# Minibinder mutations against ribosomal protein bL25

The target was bL25, a protein of the large ribosomal subunit, from Pseudomonadota.

Target sequence: MSYELIAAKRVDLGTGASRRLRRAGKLPAVVYGAGKDAVSLELDHNTLYHAVKHADFHTSVLELVIDGQKEQVKVAAFQMHPYKQQVLHIDFARV

The site on the target combined helical residues (Y49, V52, K53, A55, D56, H58, T59), strand residues (V75, A76, F78, M80) and loop residues (H54 and P82 to Q85). The starting binder, 83 residues long, met it with helices 1 and 2.

Starting binder sequence: DYDEEILEELLRAARKALRALRANRKDKKVRRRARKEFRIFRMIARMQRQELEMRGDLSPRKAELLSEVDRVLRKMERILRSQ

Folding the sequences together gives this model.
Amino acid sequence: MSYELIAAKRVDLGTGASRRLRRAGKLPAVVYGAGKDAVSLELDHNTLYHAVKHADFHTSVLELVIDGQKEQVKVAAFQMHPYKQQVLHIDFARV
Amino acid sequence: DYDEEILEELLRAARKALRALRANRKDKKVRRRARKEFRIFRMIARMQRQELEMRGDLSPRKAELLSEVDRVLRKMERILRSQ
Repeated sequence: MSYELIAAKRVDLGTGASRRLRRAGKLPAVVYGAGKDAVSLELDHNTLYHAVKHADFHTSVLELVIDGQKEQVKVAAFQMHPYKQQVLHIDFARV
Repeated sequence: DYDEEILEELLRAARKALRALRANRKDKKVRRRARKEFRIFRMIARMQRQELEMRGDLSPRKAELLSEVDRVLRKMERILRSQ
């Protein structure tokens, strides 16, 4: 299975930024590794929520499209809210 | 049924993970990977059970699939607890 995820670089990093993101239907993420700088991202929450239900999403190489530029990544870490159906944060590692 | 497909995928993935763990149960890298997979698959199963229960869509078939996933994960857990 091939997965493509659309992301944008985050511009709002201040206090309360994550809450504002979630009210807009987005979730915070980060991509790092392969000797490149870490980049703070936002993704569509519901798209990602449905993707993470697939077991092979967590073991597959994914295409992460950041502002139109493609990178190959894997899920490095993944956090769910303990009692809400909400993805809190996801880390991607560059392959 | 989309939800059934998700649960069937999860069961296949869990069975594959258990087989890999059984084949090399003392290998540190294999055990580390299996612990990560165990946590992820348990989380997916919990997400699905909660969602299906909330929607009133936990059919006998879906409950059976979740029960099978739980059984596989318990087998993985037993191996991971042993030295």

All structures and outcomes here came from computer prediction, so they may not reflect real binding. Every mutation was made in the binder, on the running best, which at first was the starting sequence.

## Design 1: M47P

M47, in helix 2, packed against the target's Y49 and M80. With M47P, the binder was predicted to be far looser than the running best. No reliable pose emerged. Proline probably disturbed the helix as well as removing a long nonpolar side chain.

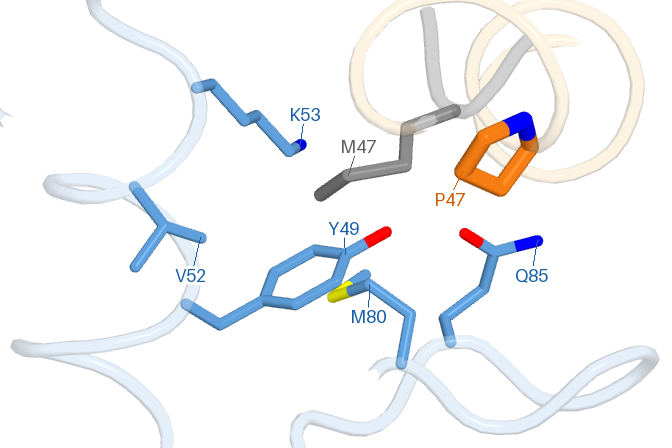
M47P beside the target's Y49, V52, K53, M80 and Q85, with the old side chain gray, the new one orange and target residues blue. Here and below, any dashes link polar atoms that lie close in one sampled model; the text goes by what most predictions agree on, which may be fewer bonds.

## Design 2: E9M/I40V/F41S

E9, in helix 1, hydrogen-bonded to the target's H54, while I40 and F41 in helix 2 lay against its H58 and A55. The combined change hurt predicted binding badly, and the binder could not be placed with confidence. Losing the aromatic ring or the hydrogen bond may have mattered, but the mutations were not separated.

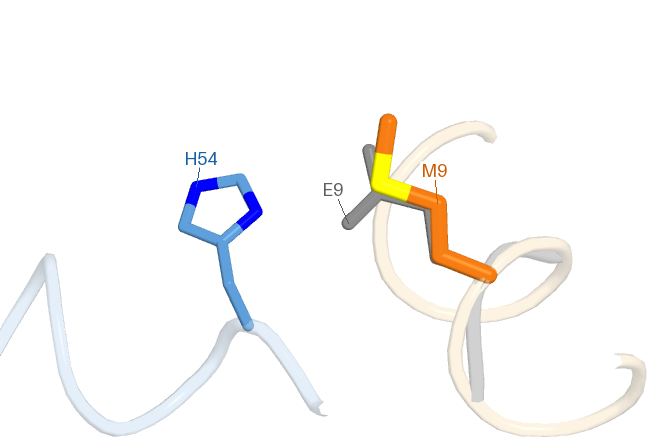
E9M near the target's H54, overlaid on the earlier design's pose.

## Design 3: I6M/K36A/F41Y

I6, in helix 1, rested on the target's K53 and H54. In helix 2, K36 grazed the target's V75 and A76, and F41 covered its A55. The variant was expected to be much less able to bind. M6 and Y41 kept the same partners and A36 had no steady one, so the contacts did not explain so large a drop.

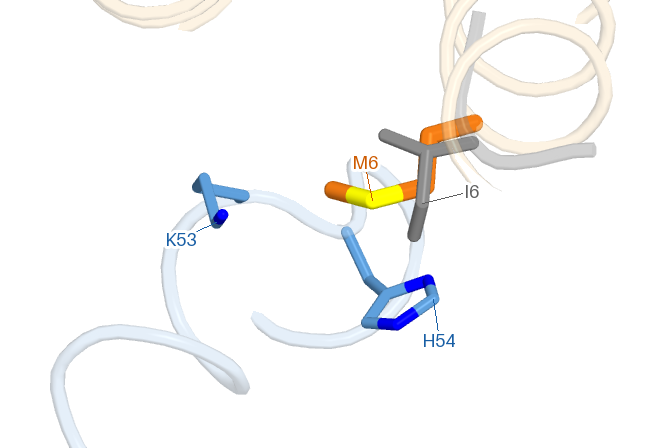
I6M with the target's K53 and H54.

## Design 4: Y2E/Q48M/Q50M

Y2, in helix 1, hydrogen-bonded to the target's H54. Q48 and Q50, in helix 2, only brushed its K53 and Q85, respectively. Predicted binding after these mutations was stronger, and the design became the running best.

M48 now packed against the target's K53, while E2 and M50 made no lasting contact. Methionine may have suited the hydrocarbon stem of that lysine, though no single mutation could be credited. The hydrogen bond from Y2 was dispensable in this combination.

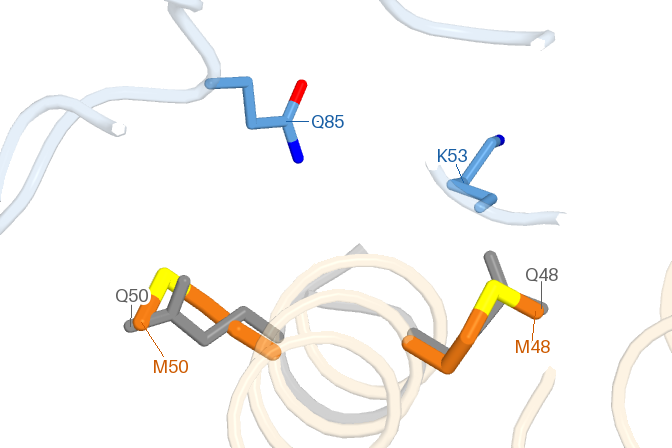
Q48M and Q50M with the target's K53 and Q85.

## Design 5: E51M

E51, in helix 2, formed a salt bridge with the target's K53 and a hydrogen bond with its Y49. The E51M binder was predicted to be much looser than the running best. M51 made only glancing contact with the target's Y49 and Q85, and the loss of both polar interactions was the likely cause.

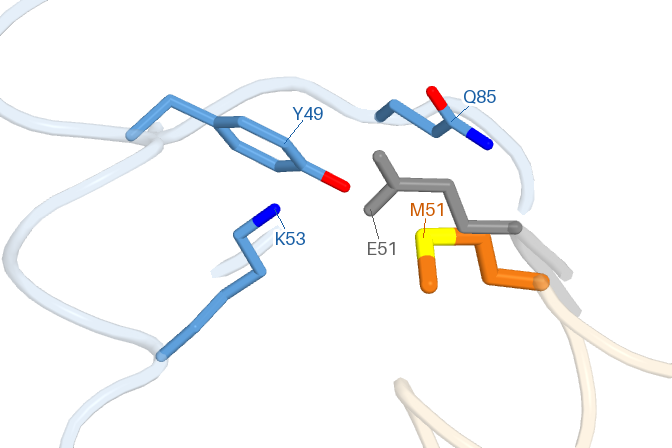
E51M among the target's Y49, K53 and Q85.

## Design 6: I6R

The binder's I6 packed against the target's K53 and H54. Changing it to arginine sharply hurt computed binding. R6 lay against H54 and hydrogen-bonded to it, but no longer reached K53. A compact nonpolar side chain seemed to fit better here than a long, charged one, even one that added a hydrogen bond.

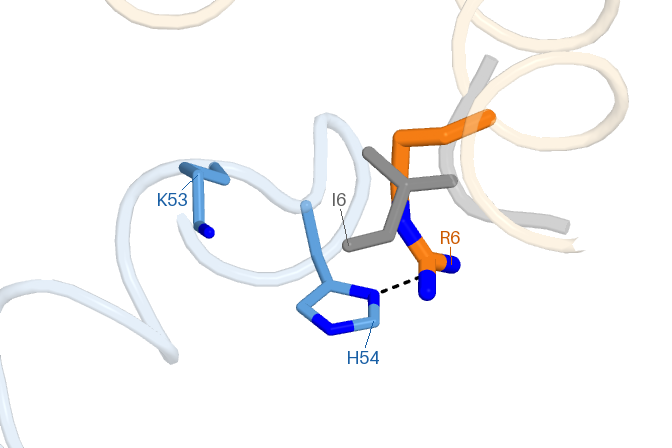
I6R beside the target's K53 and H54.

## Design 7: E51L

This design again replaced E51, the binder's polar link to the target's Y49 and K53. The leucine variant was predicted to be far less able to bind. L51 packed against the target's Y49 and Q85, but the binder's M43 lost contact with target M80, and its M47 with target Y49. Nonpolar packing apparently could not replace the carboxylate, which may also have held its neighbors in position.

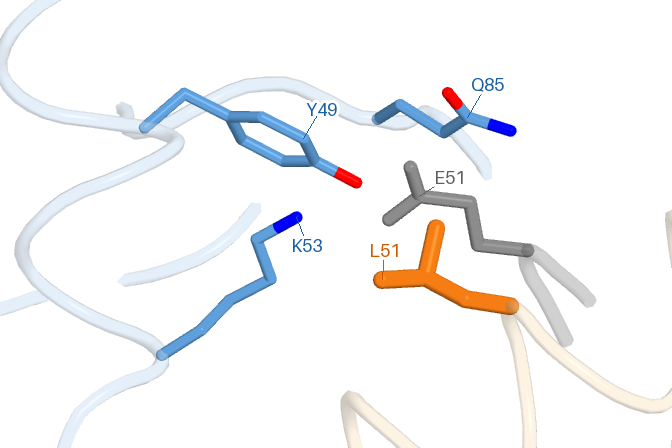
E51L with the target's Y49, K53 and Q85.

## Design 8: I6N/K36M/E37Q

I6 sat on the target's K53 and H54. In helix 2, K36 skimmed the target's V75 and A76, and E37 its T59. Modelled binding after the triple mutation was much weaker. N6 traded packing for a hydrogen bond to H54, M36 had no stable partner, and Q37 still only skimmed T59. Given I6R, the loss of isoleucine was a plausible but unproven cause.

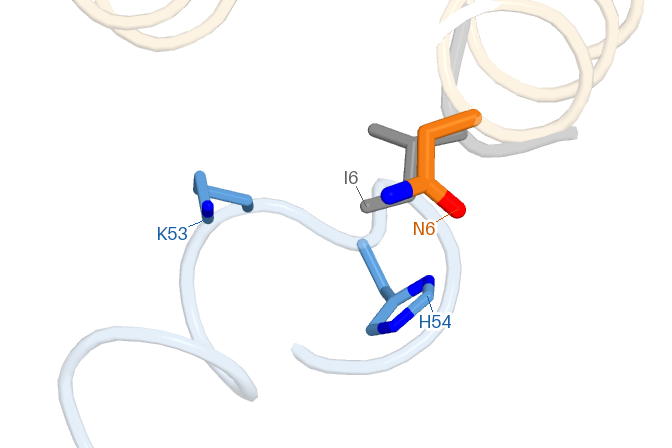
I6N next to the target's K53 and H54.

## Design 9: K36D

The binder's K36 made only marginal contact with the target's V75 and A76. With K36D, predicted binding was on par with the running best, which was retained. D36 had no steady target contact. Tolerance of a charge reversal suggested that this position contributed little, and that the drops in designs 3 and 8 came from their other mutations.

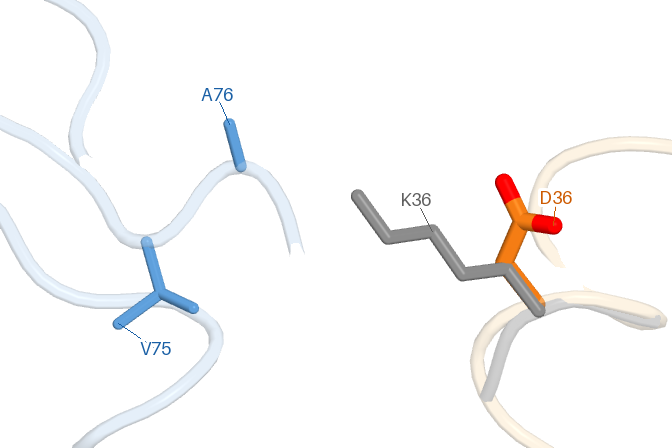
K36D with the target's V75 and A76.

## Design 10: E9Y/A13Y/I44D

In helix 1, E9 packed against and hydrogen-bonded to the target's H54, and A13 grazed its A55. I44, in helix 2, lay against the target's K53. The change was predicted to hurt binding severely, and no dependable pose was found. Burying an aspartate could have been costly, as could crowding from the tyrosines.

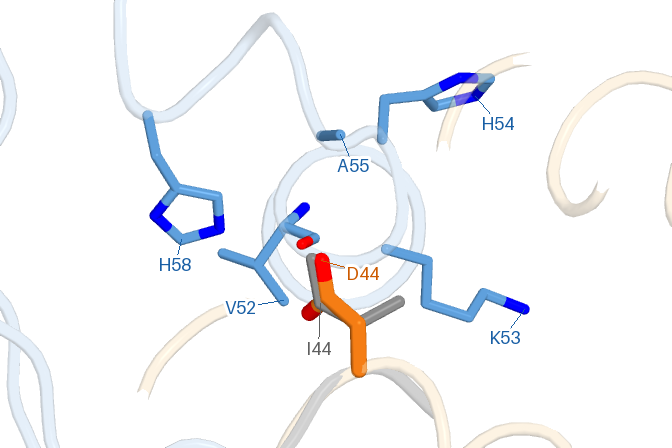
I44D overlaid on the earlier design's pose, with the target's V52, K53, H54, A55 and H58.

## Design 11: I44K

Here I44, which packed against the target's K53, was mutated alone. The lysine variant was expected to be far less able to bind, and it had no trustworthy pose. Position 44 probably needed a nonpolar side chain, and a positive charge beside K53 may have added repulsion.

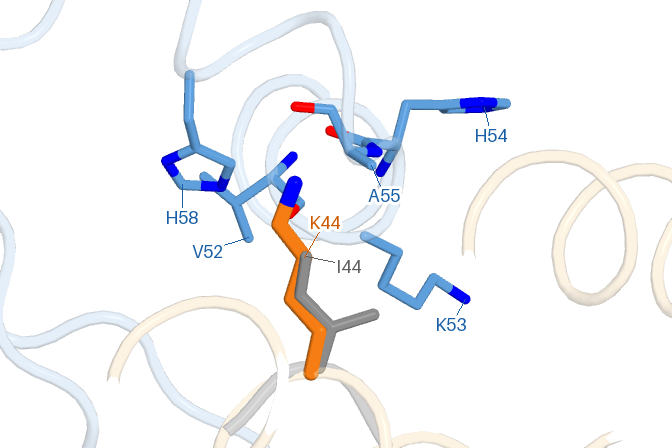
I44K overlaid on the earlier design's pose, near the target's V52 to A55 and H58.

## Design 12: M47E

In the running best, M47 nestled against the target's Y49, K53 and M80. Computed binding after M47E was far weaker, with no convincing placement of the binder. Glutamate is comfortable in a helix, so this result and M47P together suggested that methionine's nonpolar packing itself mattered. The nearby lysine apparently did not make a negative charge welcome.

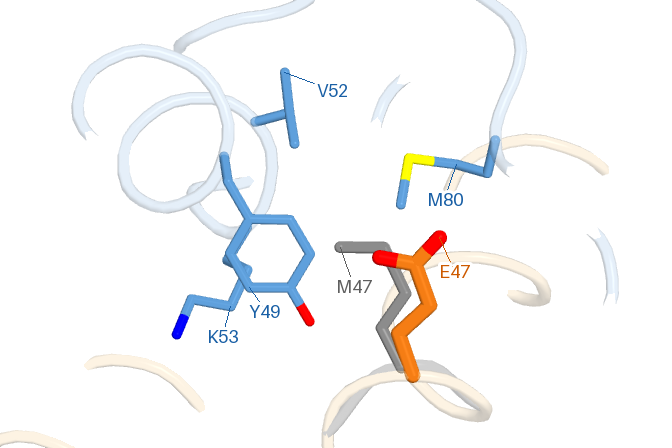
M47E overlaid on the earlier design's pose, with the target's Y49, V52, K53 and M80.

## Design 13: D27S

D27 lay in a binder loop and had no regular contact with the target. The D27S binder was predicted to be about as tight as the running best, and the mutation was not kept. S27 also stayed clear of the target, which probably explained the lack of effect.

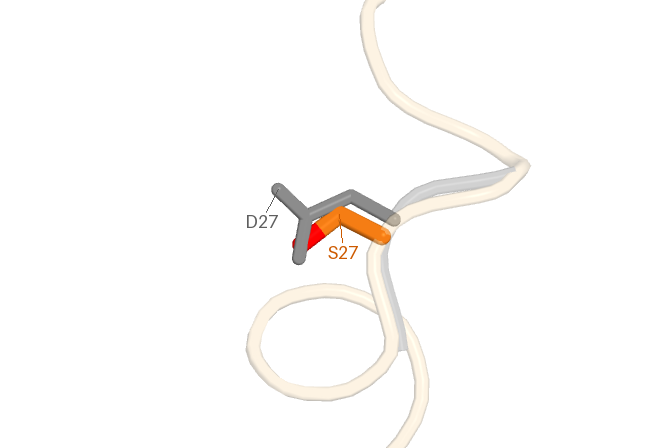
D27S, with no target residue close enough to be drawn.

## Design 14: E37W/I40V/E51K

Along helix 2, E37 brushed the target's T59, I40 lay against its H58, and E51 bonded to its Y49 and K53. The change greatly hurt modelled binding. W37 packed against T59, and V40 against H58 and the target's F78, but K51 put a positive charge near K53. Turning the salt bridge into a repulsion likely outweighed the added packing, in line with the single mutations at 51.

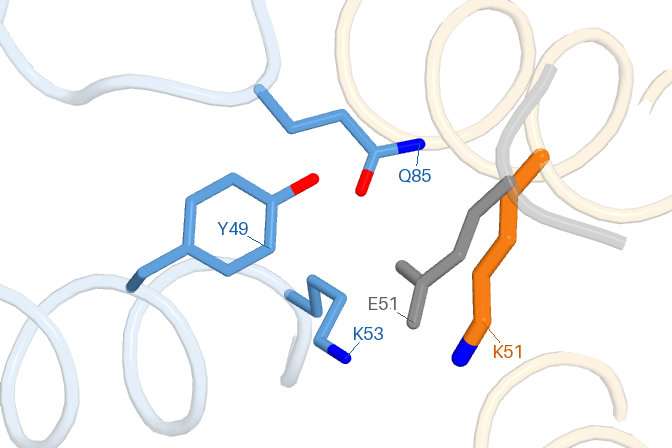
E51K near the target's Y49, K53 and Q85.

## Design 15: E9Q

The binder's E9 hydrogen-bonded to and rested on the target's H54, close to the like charge of its D56. The glutamine variant was expected to be about as able to bind, and the running best stood.

Q9 packed against H54 and D56, and hydrogen-bonded to D56 and to the target backbone at A55 and D56. These gains and the relief of repulsion may have merely offset the lost hydrogen bond to H54.

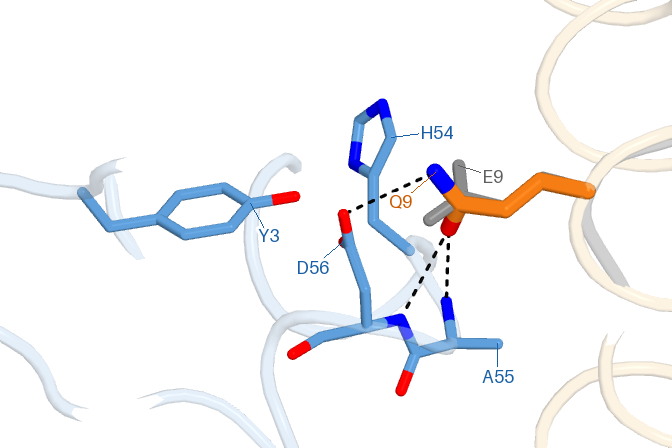
E9Q with the target's Y3, H54, A55 and D56.

## Design 16: I40A

I40, in helix 2, packed against the target's H58. Predicted binding after I40A was stronger, and this design became the running best.

A40 still touched H58. Elsewhere, the binder's E37 now packed against the target's T59, and its E51 against the target's Y49 and Q85. The smaller side chain may have let helix 2 settle closer, and alanine also favors helices. Valine at 40 had appeared only alongside other mutations, so its own effect remained unknown.

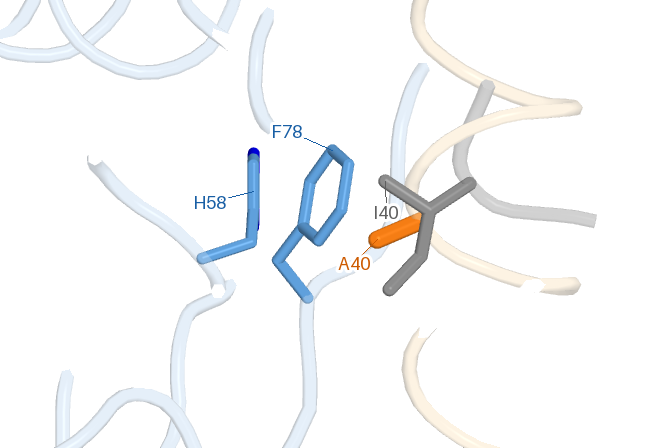
I40A beside the target's H58 and F78.

## Design 17: I6K/L10N/A13V

In helix 1 of the new running best, I6 packed against the target's H54, while L10 and A13 lightly touched its A55. The mutated binder was predicted to be looser than the running best.

K6 lay against the target's K53 and H54. N10 packed against H54 and A55 and hydrogen-bonded to the backbone of K53 and A55, while V13 met the target's A55 and D56. However, the binder's E9 lost its hydrogen bond to H54, and its M47 lost contact with the target's V52. The added contacts may have shifted the binder off established ones.

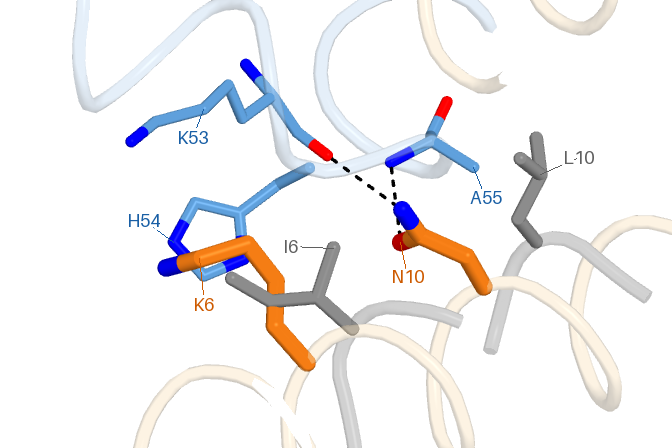
I6K and L10N with the target's K53, H54 and A55.

## Design 18: I44N

The binder's I44 now packed against both K53 and H58 of the target. The I44N change was predicted to hurt binding heavily, and it left the pose uncertain. Because asparagine is uncharged, repulsion alone could not account for the results at 44. Loss of hydrophobic packing fit asparagine, lysine and aspartate alike.

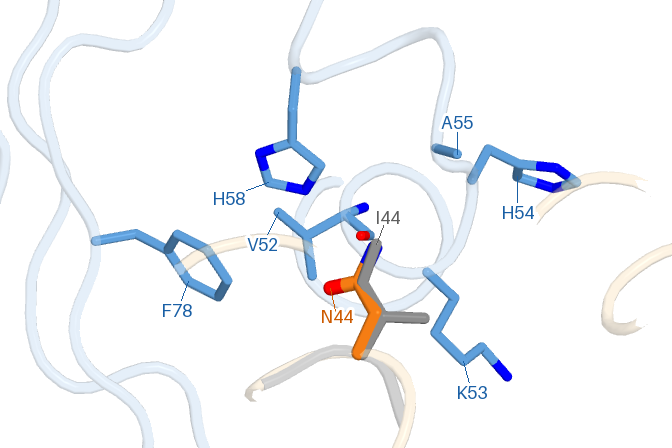
I44N overlaid on the earlier design's pose, among the target's V52 to A55, H58 and F78.

## Design 19: E51Y

E51 packed against the target's Y49 and Q85, hydrogen-bonded to Y49 and formed its salt bridge with K53. The tyrosine variant was expected to be much less able to bind. Y51 kept only the Q85 contact, the binder's M47 lost the target's V52, and the binder's R33 came near the like-charged K74 of the target. As with the other replacements at 51, the missing carboxylate was the likeliest cause.

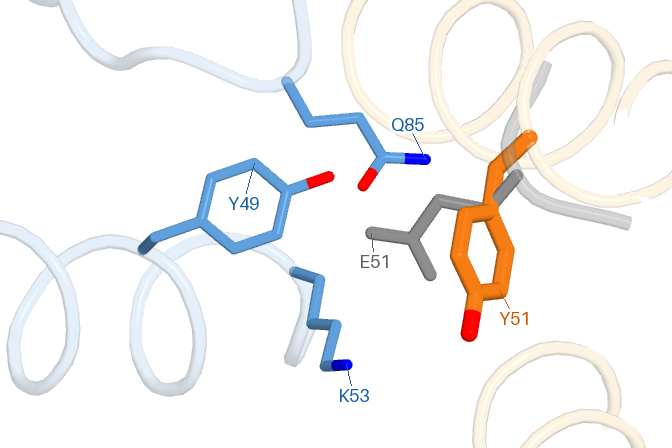
E51Y with the target's Y49, K53 and Q85.

## The overall best design

Design 16 was the best overall, carrying Y2E/Q48M/Q50M from design 4 plus I40A. It was predicted to bind far better than the starting binder, with a confidently modelled interface in which M50 also packed against the target's Y83.

Final binder sequence: DEDEEILEELLRAARKALRALRANRKDKKVRRRARKEFRAFRMIARMMRMELEMRGDLSPRKAELLSEVDRVLRKMERILRSQ

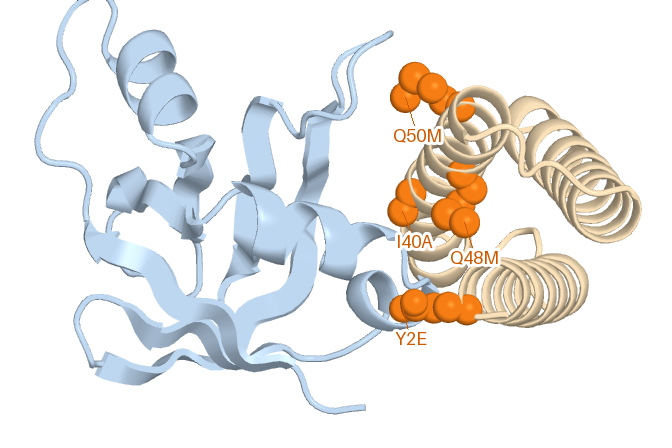
The final complex, with the target pale blue, the binder pale orange and side chains that differ from the start as orange spheres.

## What the target wanted from a binder

The predictions favored a nonpolar face on binder helix 2, anchored by an acidic side chain. I44 covered the target's K53 and H58, and M47 its Y49, V52, K53 and M80. E51 supplied the salt bridge to K53 and the hydrogen bond to Y49. Small A40 was preferred to isoleucine against the target's H58. The binder's F41 (on target A55), M43 (on F78 and M80), M48 (on K53) and M50 (on Y83) completed the face, though none was tested alone.

On helix 1, the predictions favored isoleucine at 6 against the target's H54, and accepted glutamate or glutamine at 9. Binder positions 27 and 36 tolerated the single mutations tried.

The changes to avoid, by the same predictions, were polar or charged residues at 44, proline or glutamate at 47, and nonpolar, aromatic or positive residues at 51. Every design that replaced I6 also fared worse, and extra contacts generally did not make up for disturbing these positions.